Client: What is the target, and where does the nanobody sit on it?

Consultant: It is a response regulator from Caulobacteraceae, possibly just one domain of it. The modelled site spans a strand, the helices beside it and nearby loops.

Client: The target sequence is: MDLCIDPQDYRPEMLQPATEGSLLQVLLVEDDDADAYLISEVLMRDPRVGVIRRARDGVEALEMIDEGRAPPHLAIIDLHMPRKNGFSLLLELSVRPISGCALAVLTSSVADADAIRSKLRGANYYLTKPVAMASLAVALSDLITDVIS

The starting nanobody is: QVQLQESGGGLVQAGGSLRLSCAASGRTSSISDMGWFRKAPGKEREFVAAIRWSSGRTYYADSVKGRFAFSRDNAKNTVYLQMNSLKPEDTAVYYCVAGNNFWTGIFSEELFDYWGQGTQVTVSS

Consultant: Numbering runs sequentially along each chain, with no antibody scheme. Nothing here is measured: all structures and effects on binding are a model's predictions. Each step is compared with the reference, the best design so far.

Client: What happens with the binder's Trp103 to Phe and Leu111 to Gly?

Consultant: Computed binding goes down. Trp103 pairs its backbone with target Asn124 and Tyr126 and rests against Tyr125 and Leu127, while Leu111 covers target Ala115 and Ile116. The variant has no reliable pose. Both mutations remove hydrophobic bulk, so either could be responsible.

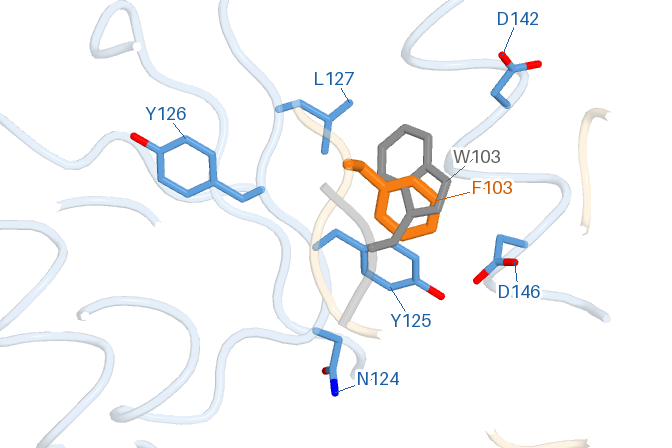
Trp103 to Phe near target Asn124, Tyr125, Tyr126 and Leu127, with the old side chain gray, the new one orange and the target blue. The close-ups each come from a single predicted structure, whose polar contacts are dashed; the text follows the consensus of the predictions, so the two can differ.

Client: And Gly99 to Asn, in CDR3?

Consultant: The predicted effect is positive, and this becomes the reference. The glycine has no lasting contact with the target, whereas the asparagine hydrogen-bonds to target Lys119. An amide oxygen is a natural partner for lysine, which may explain the gain.

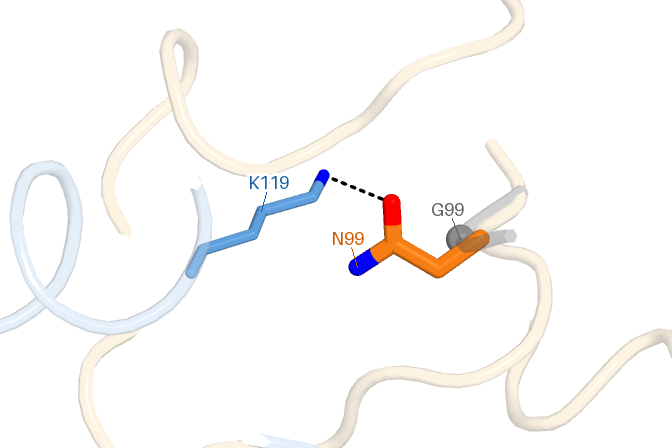
Gly99 to Asn beside target Lys119.

Client: What about Ser54 to Arg, in CDR2?

Consultant: Predicted binding is stronger, so Arg54 is carried forward. The serine hydrogen-bonds to target Asp146. The arginine bonds to that residue's backbone, lies against it and also reaches target Ser149. Its length and positive charge plausibly suit this acidic spot.

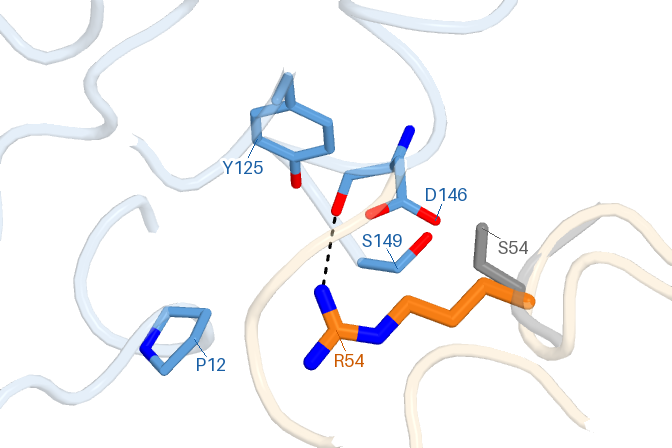
Ser54 to Arg with target Asp146 and Ser149.

Client: How do Arg52 to Asn and Leu111 to Phe fare together?

Consultant: The variant is far less likely to bind, by the model. In the reference, Arg52 forms a salt bridge with target Asp146, and Leu111 sits on the target helix at Ala115 and Ile116. Afterwards the pose is uncertain. Lost charge or a crowding ring could each do harm, and this step cannot separate them.

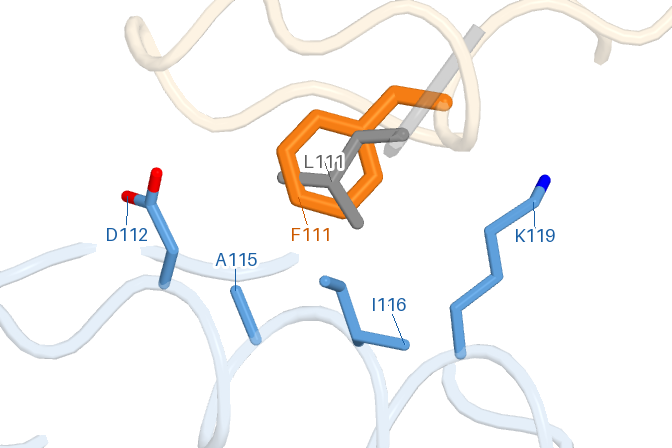
Leu111 to Phe near target Ala115, Ile116 and Lys119.

Client: What does Phe102 to Val do?

Consultant: Computed binding drops sharply. The CDR3 ring lies between helix and strand, against target Lys119, Ala123, Asn124 and Tyr126. With valine, no dependable pose emerges. A short, branched side chain probably cannot fill that space.

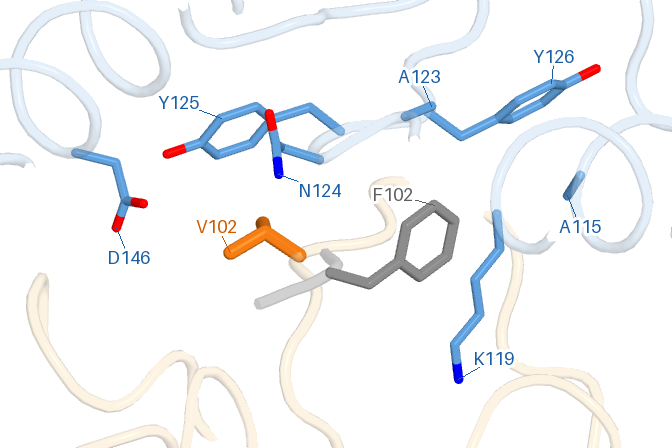
Phe102 to Val among target Lys119, Ala123, Asn124 and Tyr126.

Client: And Ser108 to Gly?

Consultant: Predicted binding is weaker. The serine hydrogen-bonds to target Asp112, which the glycine only grazes. Binder Ile106 gains contact with target Thr128, but that apparently does not make up for losing a hydroxyl beside a carboxylate.

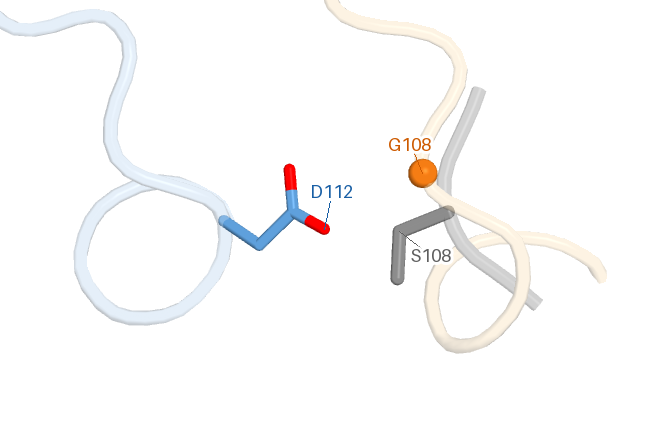
Ser108 to Gly beside target Asp112.

Client: What of Ile106 to Arg with Phe112 to Ile, both on the binder?

Consultant: The predicted effect is negative. Ile106 rests on target Val110, Asp112 and Tyr126. Arginine stays against Val110 and Tyr126, bonds to the Val110 backbone and forms a salt bridge with Asp112. Binder position 112 loses its faint touch on target Lys119. Elsewhere, binder Asn99 loses its bond to Lys119, and Ser108 its packing on Asp112. A new salt bridge need not mean a net gain.

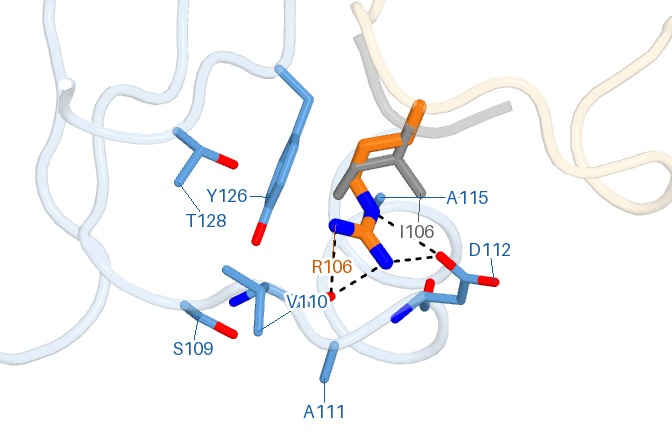
Ile106 to Arg with target Val110, Asp112 and Tyr126.

Client: How does Glu110 to Lys turn out?

Consultant: This design is much more likely to bind, by the model, and becomes the reference. Both side chains lie against target Ile116, so the contacts do not explain the gain. One possibility is electrostatics: target Asp112 is nearby, and the mutation replaces a repelling charge with an attracting one.

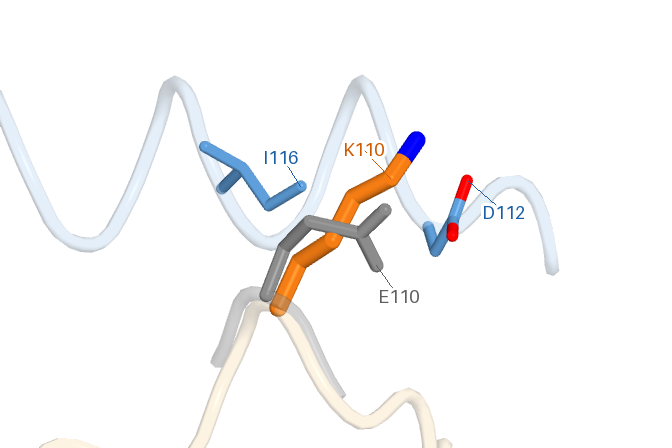
Glu110 to Lys near target Asp112 and Ile116.

Client: And Ser108 to Leu?

Consultant: Computed binding falls steeply. Leucine still touches target Asp112 but cannot supply serine's hydrogen bond. Binder Ile106 also comes away from target Val110 and Asp112, and extra packing by binder Trp103 and Leu111 does not compensate. Taken with the glycine result, this suggests position 108 wants a small polar side chain.

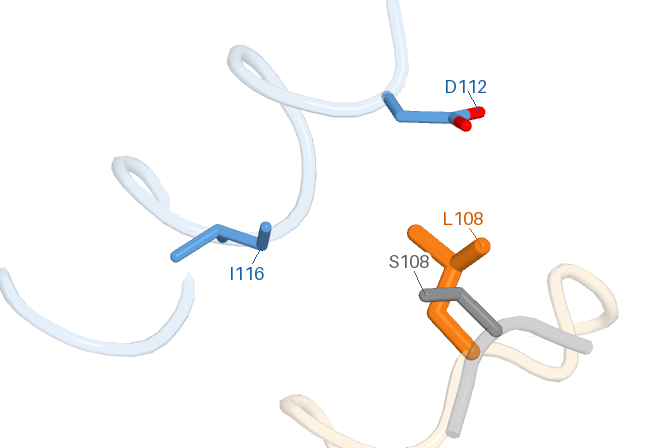
Ser108 to Leu near target Asp112 and Ile116.

Client: What happens with Arg52 to Glu?

Consultant: Predicted binding is far weaker. In this reference, Arg52 forms salt bridges with target Asp142 and Asp146. With glutamate, the model cannot settle on a pose, presumably because a negative charge is repelled by those aspartates.

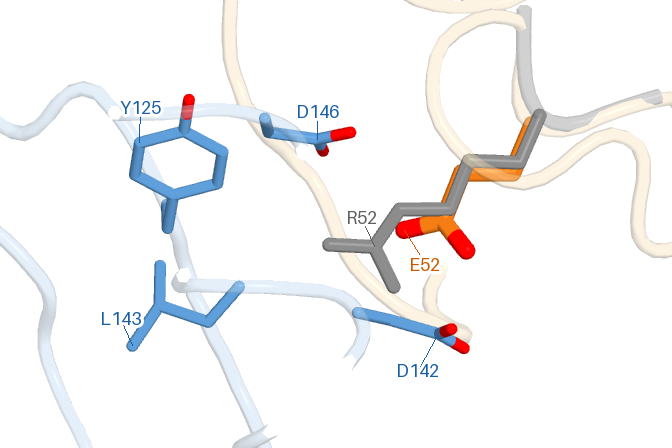
Arg52 to Glu near target Asp142 and Asp146.

Client: And Arg52 to Lys?

Consultant: The predicted effect is negative. Lysine touches target Asp146 but makes neither salt bridge, although binder Trp103 picks up contact with target Leu127. Positive charge alone seems insufficient: arginine's longer reach and broad guanidinium group probably let it span the aspartates.

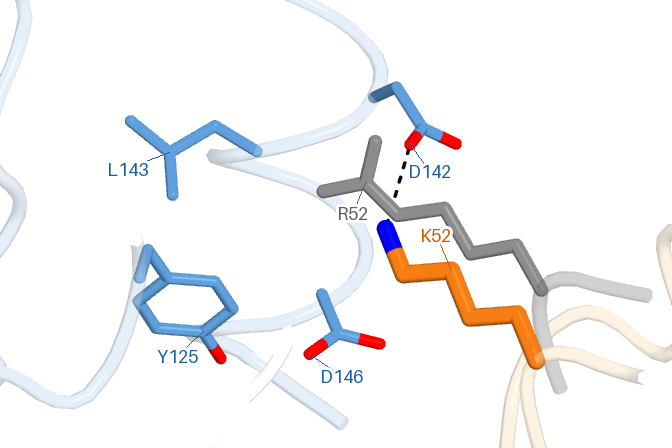
Arg52 to Lys near target Asp142 and Asp146.

Client: What about Phe102 to Tyr?

Consultant: Computed binding goes down a long way. The ring keeps its neighbours, adds target Tyr125 and hydrogen-bonds to the backbone of target Ala115. However, binder Thr104 loses its bond and packing with target Tyr126, and Arg52 its packing on target Asp142. The hydroxyl may be too much for a snug space, shifting the loop along the strand.

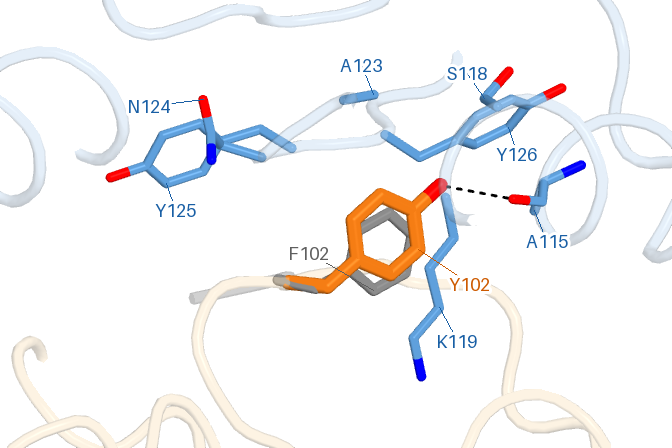
Phe102 to Tyr among target Ala115, Lys119, Asn124 and Tyr126.

Client: And Phe102 to Val, now with Lys110 in place?

Consultant: It is again far less likely to bind, by the model. The ring's contacts across helix and strand give way to an unresolved pose. With both valine and tyrosine faring badly, the space appears closely matched to phenylalanine.

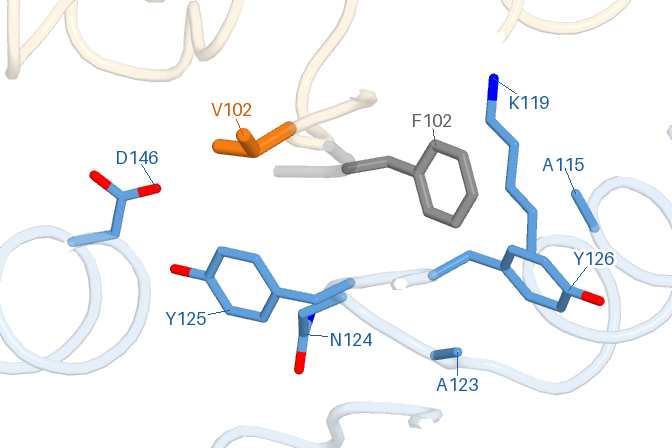
Phe102 to Val with target Lys119, Ala123, Asn124 and Tyr126.

Client: What do Asp33 to Ser, in CDR1, and Asn100 to Arg, in CDR3, do together?

Consultant: Computed binding goes up, and both join the reference. Neither position holds a steady contact before or after, and binder Arg54 even loses its bond to the backbone of target Asp146, so contacts give no explanation. Both mutations make the binder more positive, which may suit target Asp6 and Asp9 in the vicinity. Neither can be credited alone.

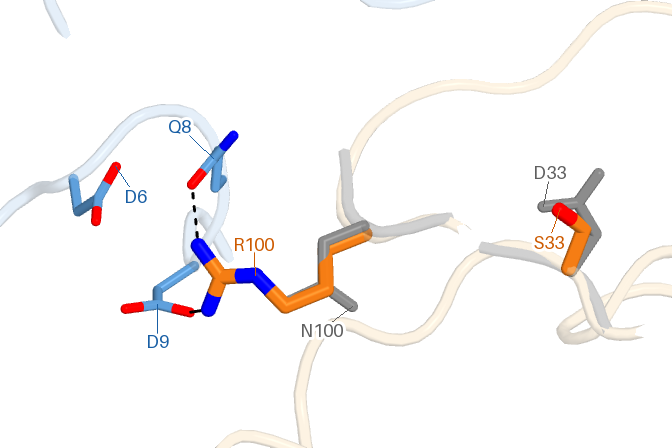
Asp33 to Ser and Asn100 to Arg, with target Asp6, Gln8 and Asp9.

Client: What about the binder's Phe112 to Ile by itself?

Consultant: Predicted binding is about the same, and the reference stands. The light touch on target Lys119 disappears, as does binder Asn99's bond to it, so that bond seems dispensable here. This also points to Arg106 as the likelier problem in the earlier pair, though the reference has since changed.

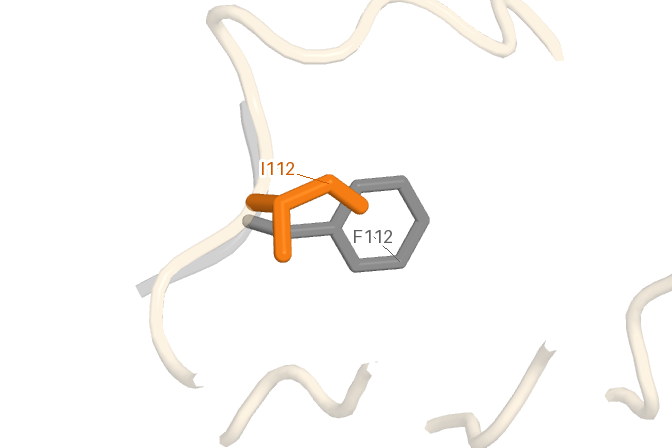
Phe112 to Ile on the binder, with no target residue close enough to draw.

Client: And Trp103 to Ile?

Consultant: The variant is less likely to bind, by the model. Isoleucine keeps the backbone bonds to target Asn124 and Tyr126 and the packing on Tyr125. The differences lie in CDR2: Arg52 lets go of target Asp142, while Arg54 and Ser55 gain hydrogen bonds with target Asp146. The bulky indole may help hold the neighbouring loop in position.

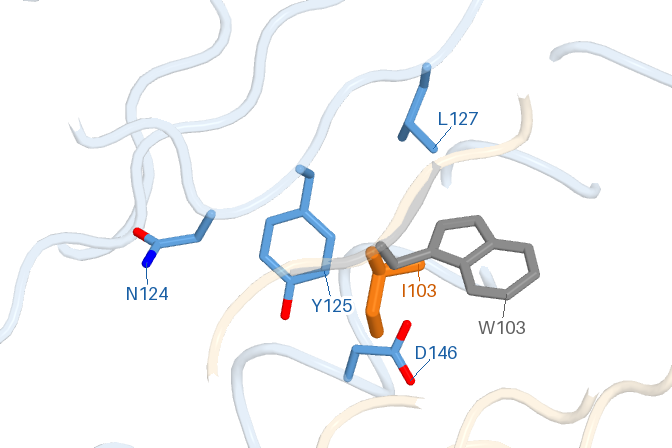
Trp103 to Ile near target Asn124, Tyr125 and Leu127.

Client: How does Leu111 to Ile fare?

Consultant: Computed binding is essentially unchanged, so leucine stays. Isoleucine keeps the packing on target Ala115 and the backbone bond to Lys119. It loses target Ile116, while binder Phe102 gains contact with target Ala123. A similarly sized aliphatic group seems to serve.

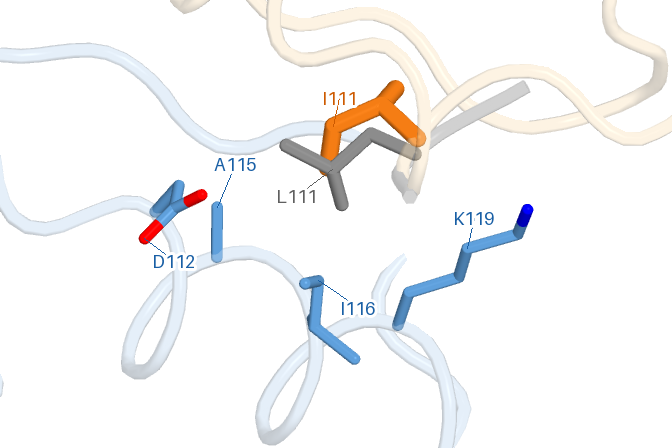
Leu111 to Ile beside target Ala115, Ile116 and Lys119.

Client: And Arg57 to Lys?

Consultant: The predicted effect is neutral, and the reference keeps arginine. Lysine preserves the salt bridge with target Asp142 and packs against it, and binder Arg54 regains its bond to the target Asp146 backbone. Unlike position 52, this one apparently accepts either positive side chain.

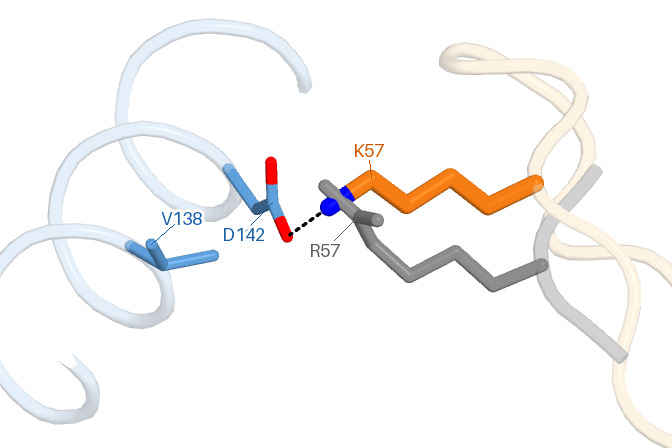
Arg57 to Lys near target Val138 and Asp142.

Client: Which design is best overall?

Consultant: The one carrying Asp33 to Ser, Ser54 to Arg, Gly99 to Asn, Asn100 to Arg and Glu110 to Lys. Its predicted binding is far stronger than the starting design's, and the model is confident about its interface.

Its sequence is: QVQLQESGGGLVQAGGSLRLSCAASGRTSSISSMGWFRKAPGKEREFVAAIRWRSGRTYYADSVKGRFAFSRDNAKNTVYLQMNSLKPEDTAVYYCVANRNFWTGIFSEKLFDYWGQGTQVTVSS

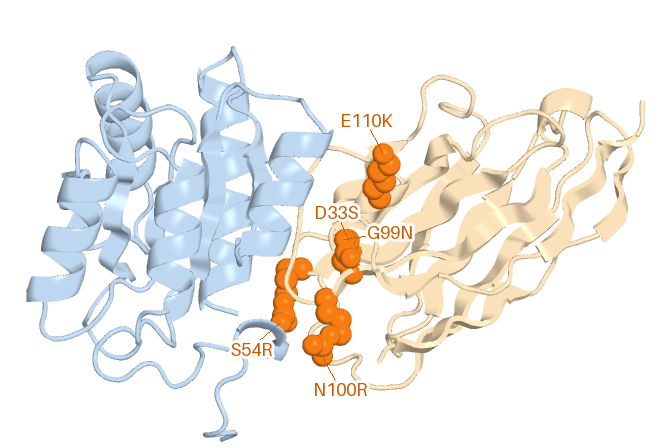
The final complex, with the target pale blue, the binder pale orange and side chains that differ from the start as orange spheres.

Client: So what does this target want from a binder?

Consultant: The predictions favor a CDR3 that pairs with the target strand at Asn124 and Tyr126, with phenylalanine at binder position 102, tryptophan at 103 and Thr104 alongside. On the neighbouring target helix, they favor leucine or isoleucine at binder 111 over Ala115, a small hydrogen-bonding serine at 108 facing Asp112, and lysine rather than glutamate at 110. Isoleucine at binder 106 and asparagine at 99 are worth keeping, on less direct evidence for the isoleucine.

Facing target Asp142 and Asp146, the model prefers positive side chains in CDR2: arginine specifically at 52, arginine over serine at 54, and arginine or lysine at 57. Ser33 and Arg100 are favored as a pair.

The predictions argue against acidic residues near the target's aspartates, shrinking or extending the ring at binder 102, removing the hydroxyl at 108, and gaining a new polar contact at the expense of those around it.